A tyrosine, set on a strand just before a glycine-rich loop, is the landmark of this site on a CheW-like domain-containing protein from Pseudomonadota. The binder is a helical miniprotein of 64 residues. All structures here are models, and every verdict on binding is a prediction drawn from the modeled interface, not a measurement.

Target: MAQASPATRELKCLVLPMSGRALIVPNVAVAEIVTQQDVTQQSNAPDWLLGTGTWRGLEIPLIAFDRLCGERDAAPERTGRFVVMYGLEGEGAPPFYGVRIDALPRTETVDPQKLRPAEGSPHDSPLVAARASVGDRECLVPAFGRLGHELTRHIGRRA

Starting binder: SPIKKEVLEFLLKLVERYGMLDKGVKVVADIFGKDPKKVKKVLEEALEKGMSVEEVAKELEKLR

Predicted starting complex, target first:
């Protein structure tokens, strides 16, 4: 039950509010929170790939992770609030990408032993690696590797 | 644990691609409950030798 010595450590995370459920990610995965990011929409893109935006001189993909989880929303498509994440996959993958959020993130400290693996719920996307209860809200941990691969598939096809 | 492995894999990729070693060391040390100085040595060796996530996790669990 309790962690062995040295004492249980904490993982500093950000809770990213979305439609339906929230994401939770380690703080170190986040490069910046952008409160007003313009979105250049792309034709023939899947619903979850909102388009691209210019961030710090780079063109980065902008995504709606909640749509990957099957949520529907009426959020504006041309501008929005995003969390810029470090891209983790190698060759061909974007070095950064933005995840749309509904409200400003909240900092949380999590015991990693309290994270539960995704258990094959029929409604969980394969892009969800784990779940955690934070207060009254279920938070999702993204499968960072699979997400990076999915982004590369859609970006690489266009390049 | 699969959660520790997933987070470790994420952190190793972050360090490898973006050179954020000191931040990665802190997070890994926190998750594994280990001395950051010893963790840093393991991560430096892992990057130099191209160690797998499984090998790195094994080395980290050996630390006091």
């Amino acid at each position: 039950m309790a962690q062995a010595s040295p004492a249980t450590r904490e993982l500093k995370c950000l809770v990213l509010p979305m439609s339906g459920r929230a994401l939770i990610v380690p703080n170190v995965a986040v490069a910046e929170i952008v409160t007003q990011q313009d979105v250049t929409q792309q034709s023939n893109a899947p619903d979850w790939l909102l388009g691209t935006g210019t961030w710090r001189g780079l063109e980065i993909p902008l995504i709606a992770f909640d749509r990957l989880c099957g949520e529907r929303d009426a959020a504006p498509e041309r501008t929005g609030r995003f969390v810029v994440m470090y891209g983790l996959e190698g060759e061909g993958a974007p070095p950064f990408y933005g995840v749309r959020i509904d409200a400003l993130p909240r900092t949380e400290t999590v015991d990693p032993q309290k994270l539960r693996p995704a258990e094959g719920s029929p409604h969980d996307s394969p892009l969800v690696a784990a779940r955690a209860s934070v207060g009254d809200r279920e938070c999702l941990v993204p499968a960072f590797g699979r997400l990076g691969h999915e982004l590369t598939r859609h970006i690489g096809r266009r390049a | 644990s699969p959660i520790k492995k997933e987070v470790l894999e994420f952190l190793l990729k972050l360090v490898e691609r973006y050179g954020m070693l000191d931040k990665g060391v802190k997070v890994v040390a926190d998750i594994f409950g280990k001395d950051p100085k010893k963790v840093k040595k393991v991560l430096e060796e892992a990057l130099e030798k191209g160690m797998s996530v499984e090998e790195v996790a094994k080395e980290l669990e050996k630390l006091r």

The binder's first helix lies across the target's P26, V28, A29 and F144 and reaches that tyrosine, Y86, and the loop from G87 onward. Its second helix meets the target's V28, L11 and P112. Mutations always refer to the binder.

## Design 1

What does Y18→H, at the end of the first helix, do to the starting binder?

Result: It is expected to help, and this becomes the best design so far. Histidine keeps the packing against target Y86 and the hydrogen bond to the G87 backbone. It gives up a bond to the P95 backbone but packs against P95 and F96, while binder R17 engages more of the loop. The smaller ring may fit this corner better.

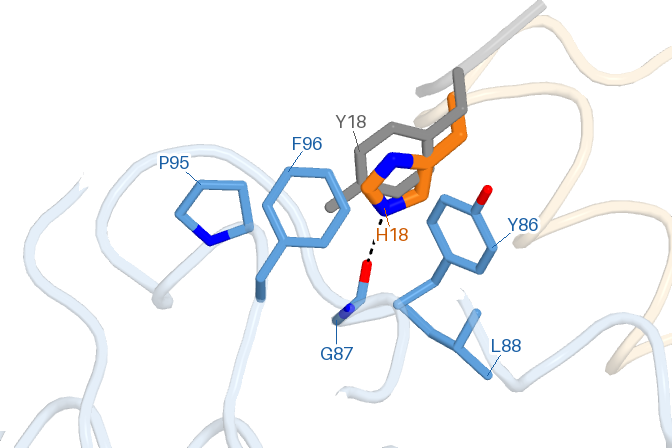
Y18→H beside Y86, G87, P95 and F96, with the old side chain gray, the new one orange and target residues blue. In every panel, a dashed line is a polar contact in that particular model; the description keeps to bonds found in a majority of the models.

## Design 2

How does L14→Y/R17→I/H18→F, all in the first helix, fare?

Result: The calculation strongly disfavors it, and finds no reliable placement for the binder. The mutations enlarge the residue lying against target V28, Y86 and L88 and remove side chains able to hydrogen-bond to the loop's backbone. Any of them could be responsible.

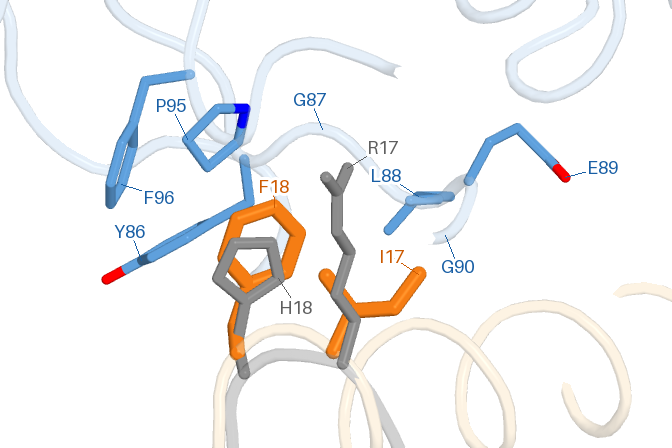
R17→I and H18→F, overlaid on the earlier design's pose, near target Y86, the G87–G90 loop, P95 and F96.

## Design 3

What follows from I31→F in the second helix?

Result: Predicted binding is about the same, so Design 1 stays. Phenylalanine rests on target P112 just as isoleucine does, and the larger side chain finds no new partner.

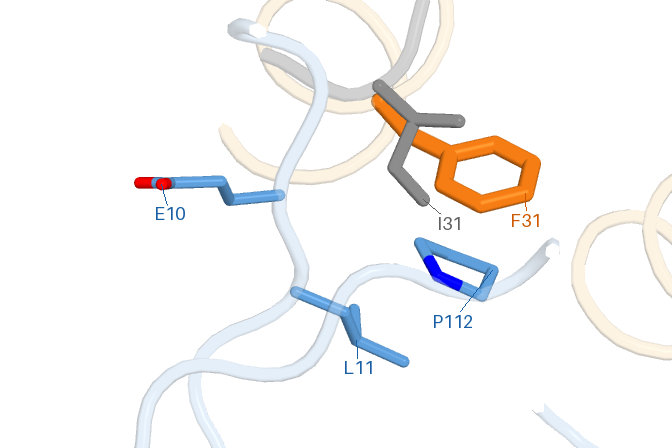
I31→F with target E10, L11 and P112.

## Design 4

What about M20→F/K26→R, in the connecting loop and second helix?

Result: The pair is expected to hurt and is dropped. Position 20 packs against target Y86 with either side chain, and position 26 has no lasting contact before or after. The contacts leave this loss unexplained.

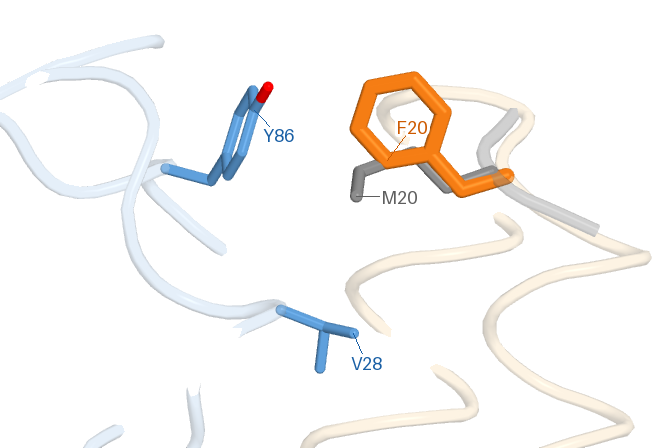
M20→F with target V28 and Y86.

## Design 5

How does F10→L/I31→F, one mutation in each interface helix, compare?

Result: The calculation has no real preference, and neither mutation is kept. Leucine reaches the same target residues as the ring did: P26, A29, L88 and F144. Binder F31 touches target L11 as well as P112. Position 10 apparently needs no aromatic ring to cover its patch.

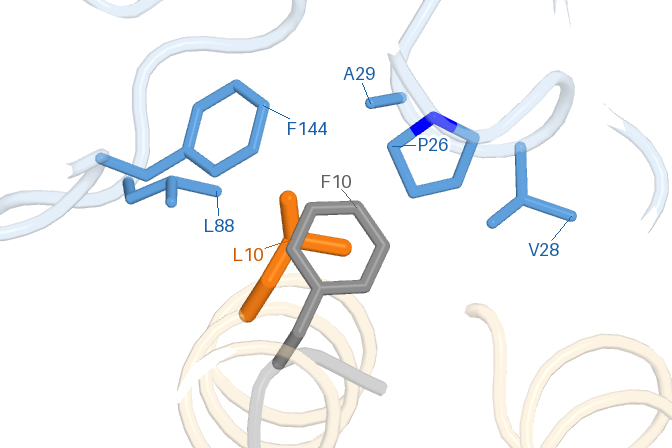
F10→L among target P26, V28, A29, L88 and F144.

## Design 6

What happens with F10→Y, midway along the first helix?

Result: This mutation is disfavored by the calculation. Tyrosine retains target A29, L88 and F144 but loses P26. The only chemical addition is a hydroxyl, which probably sits poorly among these nonpolar residues.

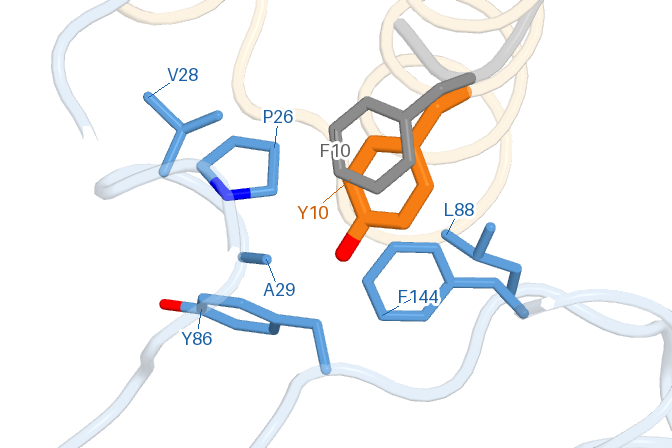
F10→Y with target P26, A29, L88 and F144.

## Design 7

What does V7→I/I31→F do across the two helices?

Result: Together they are expected to help, giving a new best design so far. Binder I7 packs against target L11, as valine did. F31 now lies on both L11 and P112 and forms a backbone-to-backbone hydrogen bond with target E10. Since I31→F alone changed little, the extra carbon at position 7 seems to matter, by itself or by working with F31 around L11.

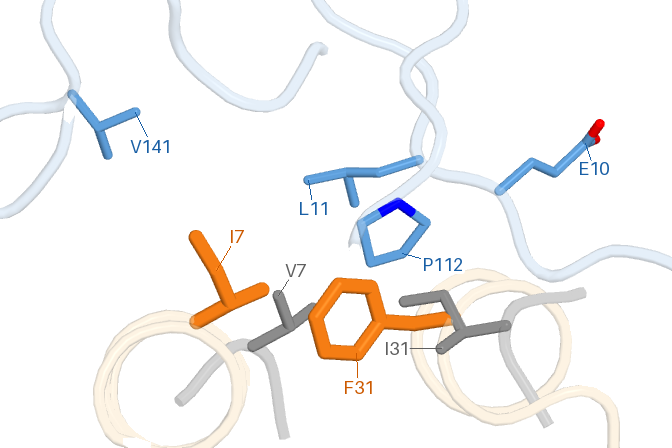
V7→I and I31→F with target E10, L11, P112 and V141.

## Design 8

Where does F10→L/F32→Y lead?

Result: The calculation favors it, and both mutations are carried forward. Leucine holds target A29, L88 and F144 while releasing P26 and V28, and binder L14 picks up A29. Position 32, in the second helix, only grazes target R9 with either ring. These contacts offer no clear reason for the gain, and F10→L brought none in Design 5.

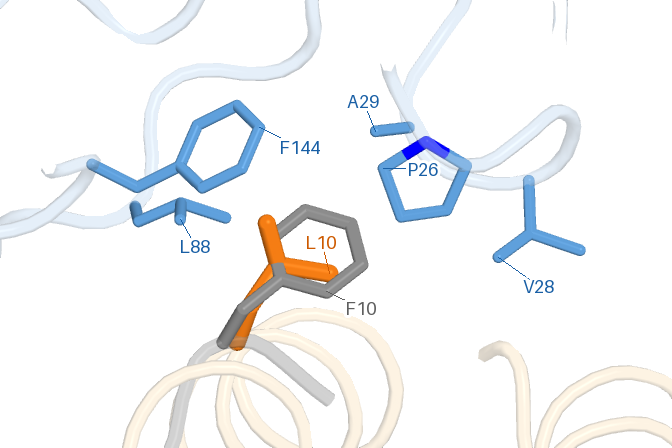
F10→L beside target P26, V28, A29, L88 and F144.

## Design 9

What is the effect of I3→V/K4→M/V28→A?

Result: This set is expected to help and becomes the best design so far. Near the start of the first helix, valine preserves the packing on target L115, P117 and A130. Methionine removes a positive charge close to target R9, and binder Y32 gains a backbone hydrogen bond to that arginine. Binder position 28 makes no regular contact either way. Relief of charge repulsion is plausible, though no mutation is tested separately.

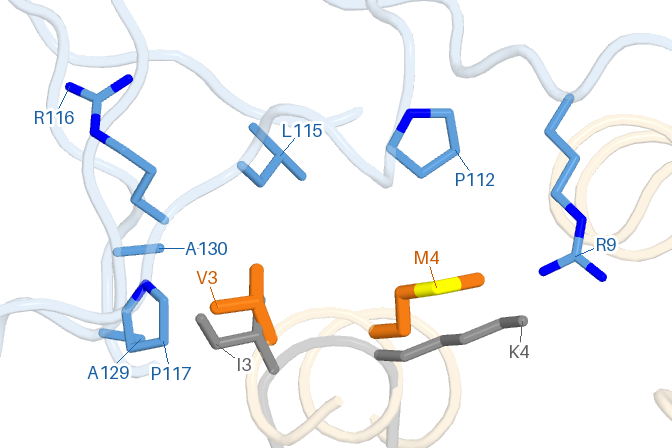
I3→V and K4→M with target R9, P112, L115, P117 and A130.

## Design 10

How is L14→M, in the first helix, judged?

Result: It is expected to hurt, so leucine stays. Methionine keeps target V28, Y86 and L88 and even adds A29. Touching more residues need not mean a better fit: branched leucine may fill this space more snugly than a flexible chain.

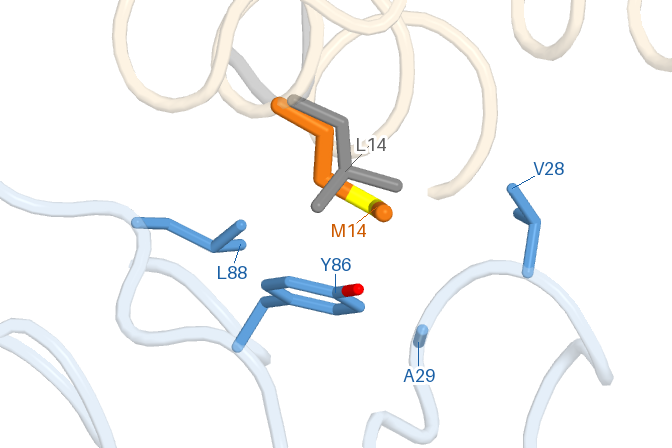
L14→M among target V28, A29, Y86 and L88.

## Design 11

What comes of R17→V/K23→R?

Result: The calculation disfavors the pair. Arginine at 17 hydrogen-bonds to the backbone of target E89 and A93 and packs along the loop, whereas valine touches only G90. Binder K13 also loses its salt bridge to E89. In the second helix, position 23 trades packing on target V28 for a hydrogen bond to Y86. The weaker hold on the loop is the likelier cost.

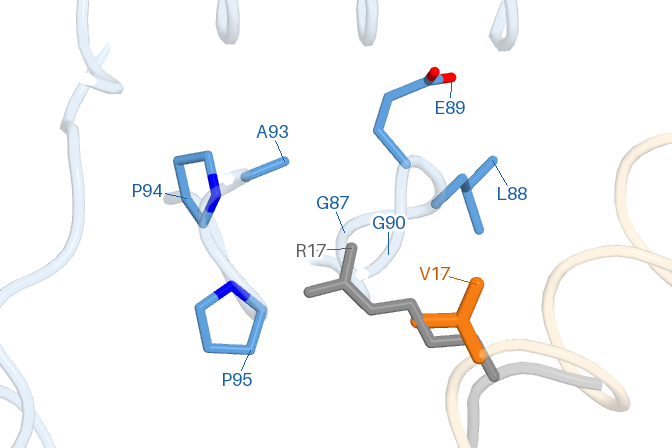
R17→V with the target loop, including E89, G90, A93 and P95.

## Design 12

How does L10→M/M20→S/F31→E perform?

Result: It is expected to hurt greatly, and the model cannot settle on a bound position. Serine shortens the side chain that lay on target Y86, and glutamate brings charge to nonpolar L11 and P112, near the target's acidic E10. Both look costly, but their effects cannot be separated from that of L10→M.

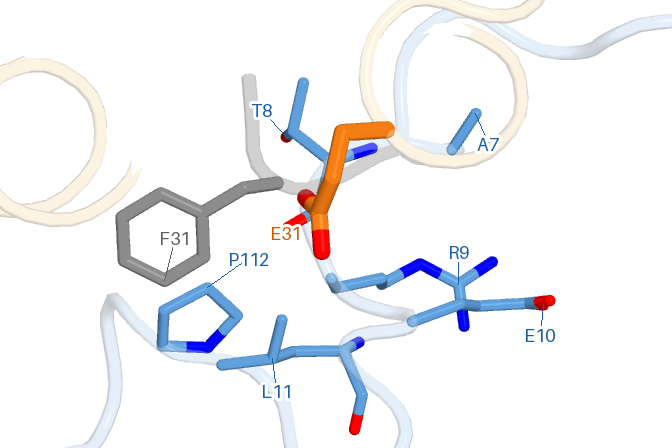
F31→E near target R9, E10, L11 and P112.

## Design 13

What does P2→K/K26→E do?

Result: The prediction hardly moves, and the pair is not kept. Position 2, at the start of the first helix, has no persistent target contact. Glutamate at 26 removes a like-charge pairing with target K12 but forms no steady interaction in its place.

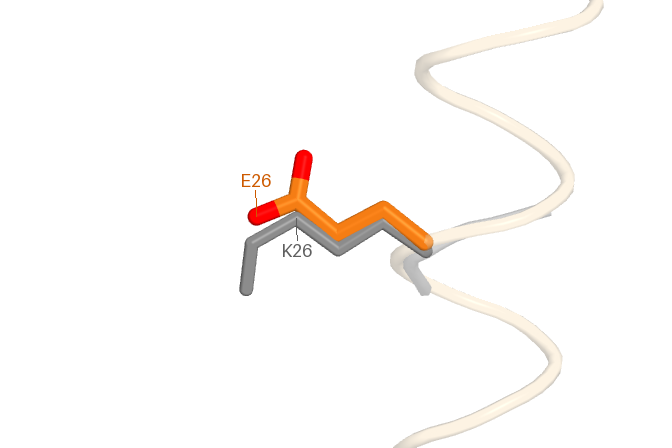
K26→E, with no target residue near enough to be drawn.

## Design 14

And D30→G/P36→V, in the second and third helices?

Result: They are expected neither to help nor to hurt, leaving the best design so far unchanged. Position 30 hydrogen-bonds to target E10 through the two backbones, which glycine can do equally well. Position 36 forms no stable contact with the target.

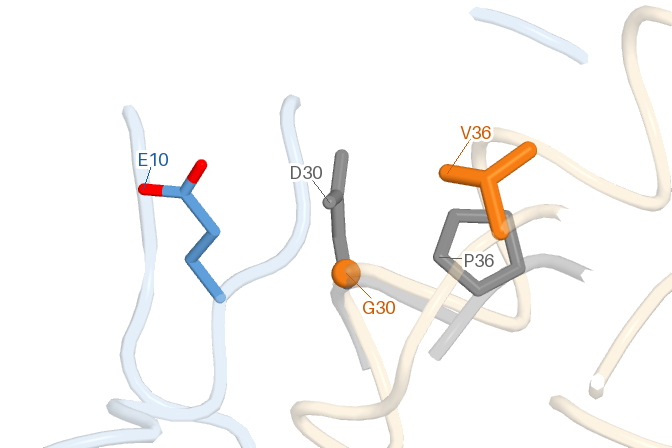
D30→G and P36→V, shown with target E10.

## Design 15

How does L10→I/L14→F/F31→M turn out?

Result: The calculation disfavors it by a wide margin. Each position loses a target partner: A29 for 10, L88 for 14 and L11 for 31. Binder E6 also loses its hydrogen bond to the F144 backbone. All three replacements are nonpolar, which suggests that shape matters here as well as hydrophobicity.

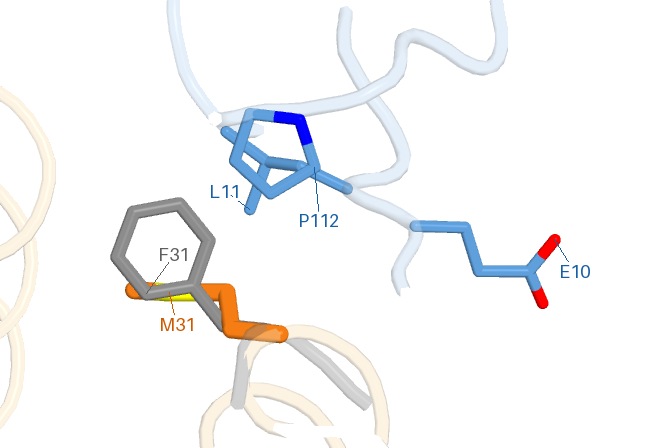
F31→M with target E10, L11 and P112.

## Design 16

What is the outcome of L14→A/Y32→M?

Result: This design is expected to hurt predicted binding severely. Alanine loses target V28 and Y86 and scarcely reaches L88, while methionine at 32 keeps the backbone hydrogen bond to target R9. The space left at position 14 is the more likely cause.

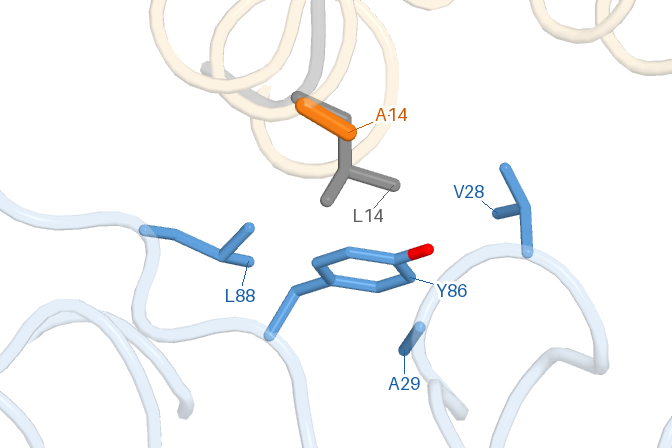
L14→A with target V28, A29, Y86 and L88.

## Design 17

What does I7→L/G33→V, in the first helix and the loop after the second, bring?

Result: The pair is heavily disfavored by the calculation. Leucine keeps target L11 but loses P26, and binder V3, E6 and L10 each lose a contact, suggesting a shifted helix. Valine at 33 gives up glycine's light touch on target A7, T8 and R9, and may strain the binder's loop. Either mutation could account for the drop.

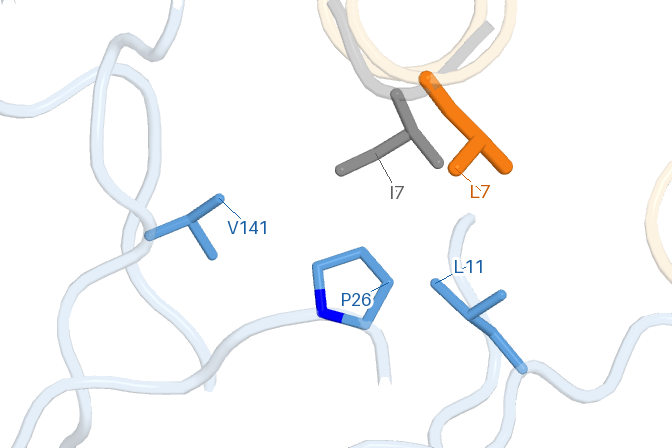
I7→L with target L11, P26 and V141.

## The overall best

Design 9 is the best overall. It carries I3→V/K4→M/V7→I/F10→L/Y18→H/V28→A/I31→F/F32→Y, has a confidently modeled interface, and is predicted to bind far better than the starting binder.

Final binder: SPVMKEILELLLKLVERHGMLDKGVKVAADFYGKDPKKVKKVLEEALEKGMSVEEVAKELEKLR

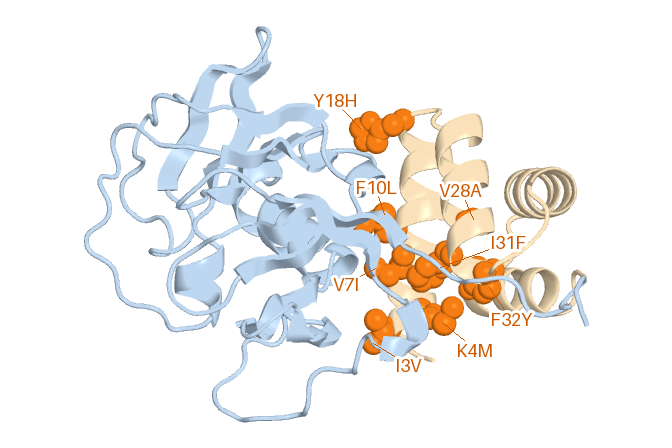
The whole final complex, with the target pale blue, the binder pale orange and side chains that differ from the start as orange spheres.

## What this target wants

The predictions favor a nonpolar stripe along the binder's first helix: valine or isoleucine at 3 on target L115, P117 and A130, isoleucine at 7 on L11 and P26, leucine or phenylalanine at 10 on A29, L88 and F144, and leucine at 14 between V28, Y86 and L88.

At the target's loop they favor side chains that both pack and make polar contacts: binder K13 pairing with E89, and R17 and H18 bonding to the backbone. Binder M20 covers target Y86, and F31 covers L11 and P112 while the backbone at 30–32 bonds to target R9 and E10. An uncharged residue at 4 may suit the nearby R9.

The calculation disfavors tyrosine at 10 and methionine at 14. On the less certain evidence of combined mutations, it also argues against alanine or an aromatic at 14, a short nonpolar residue at 17, serine or phenylalanine at 20, an acid at 31, and leucine at 7 together with valine at 33.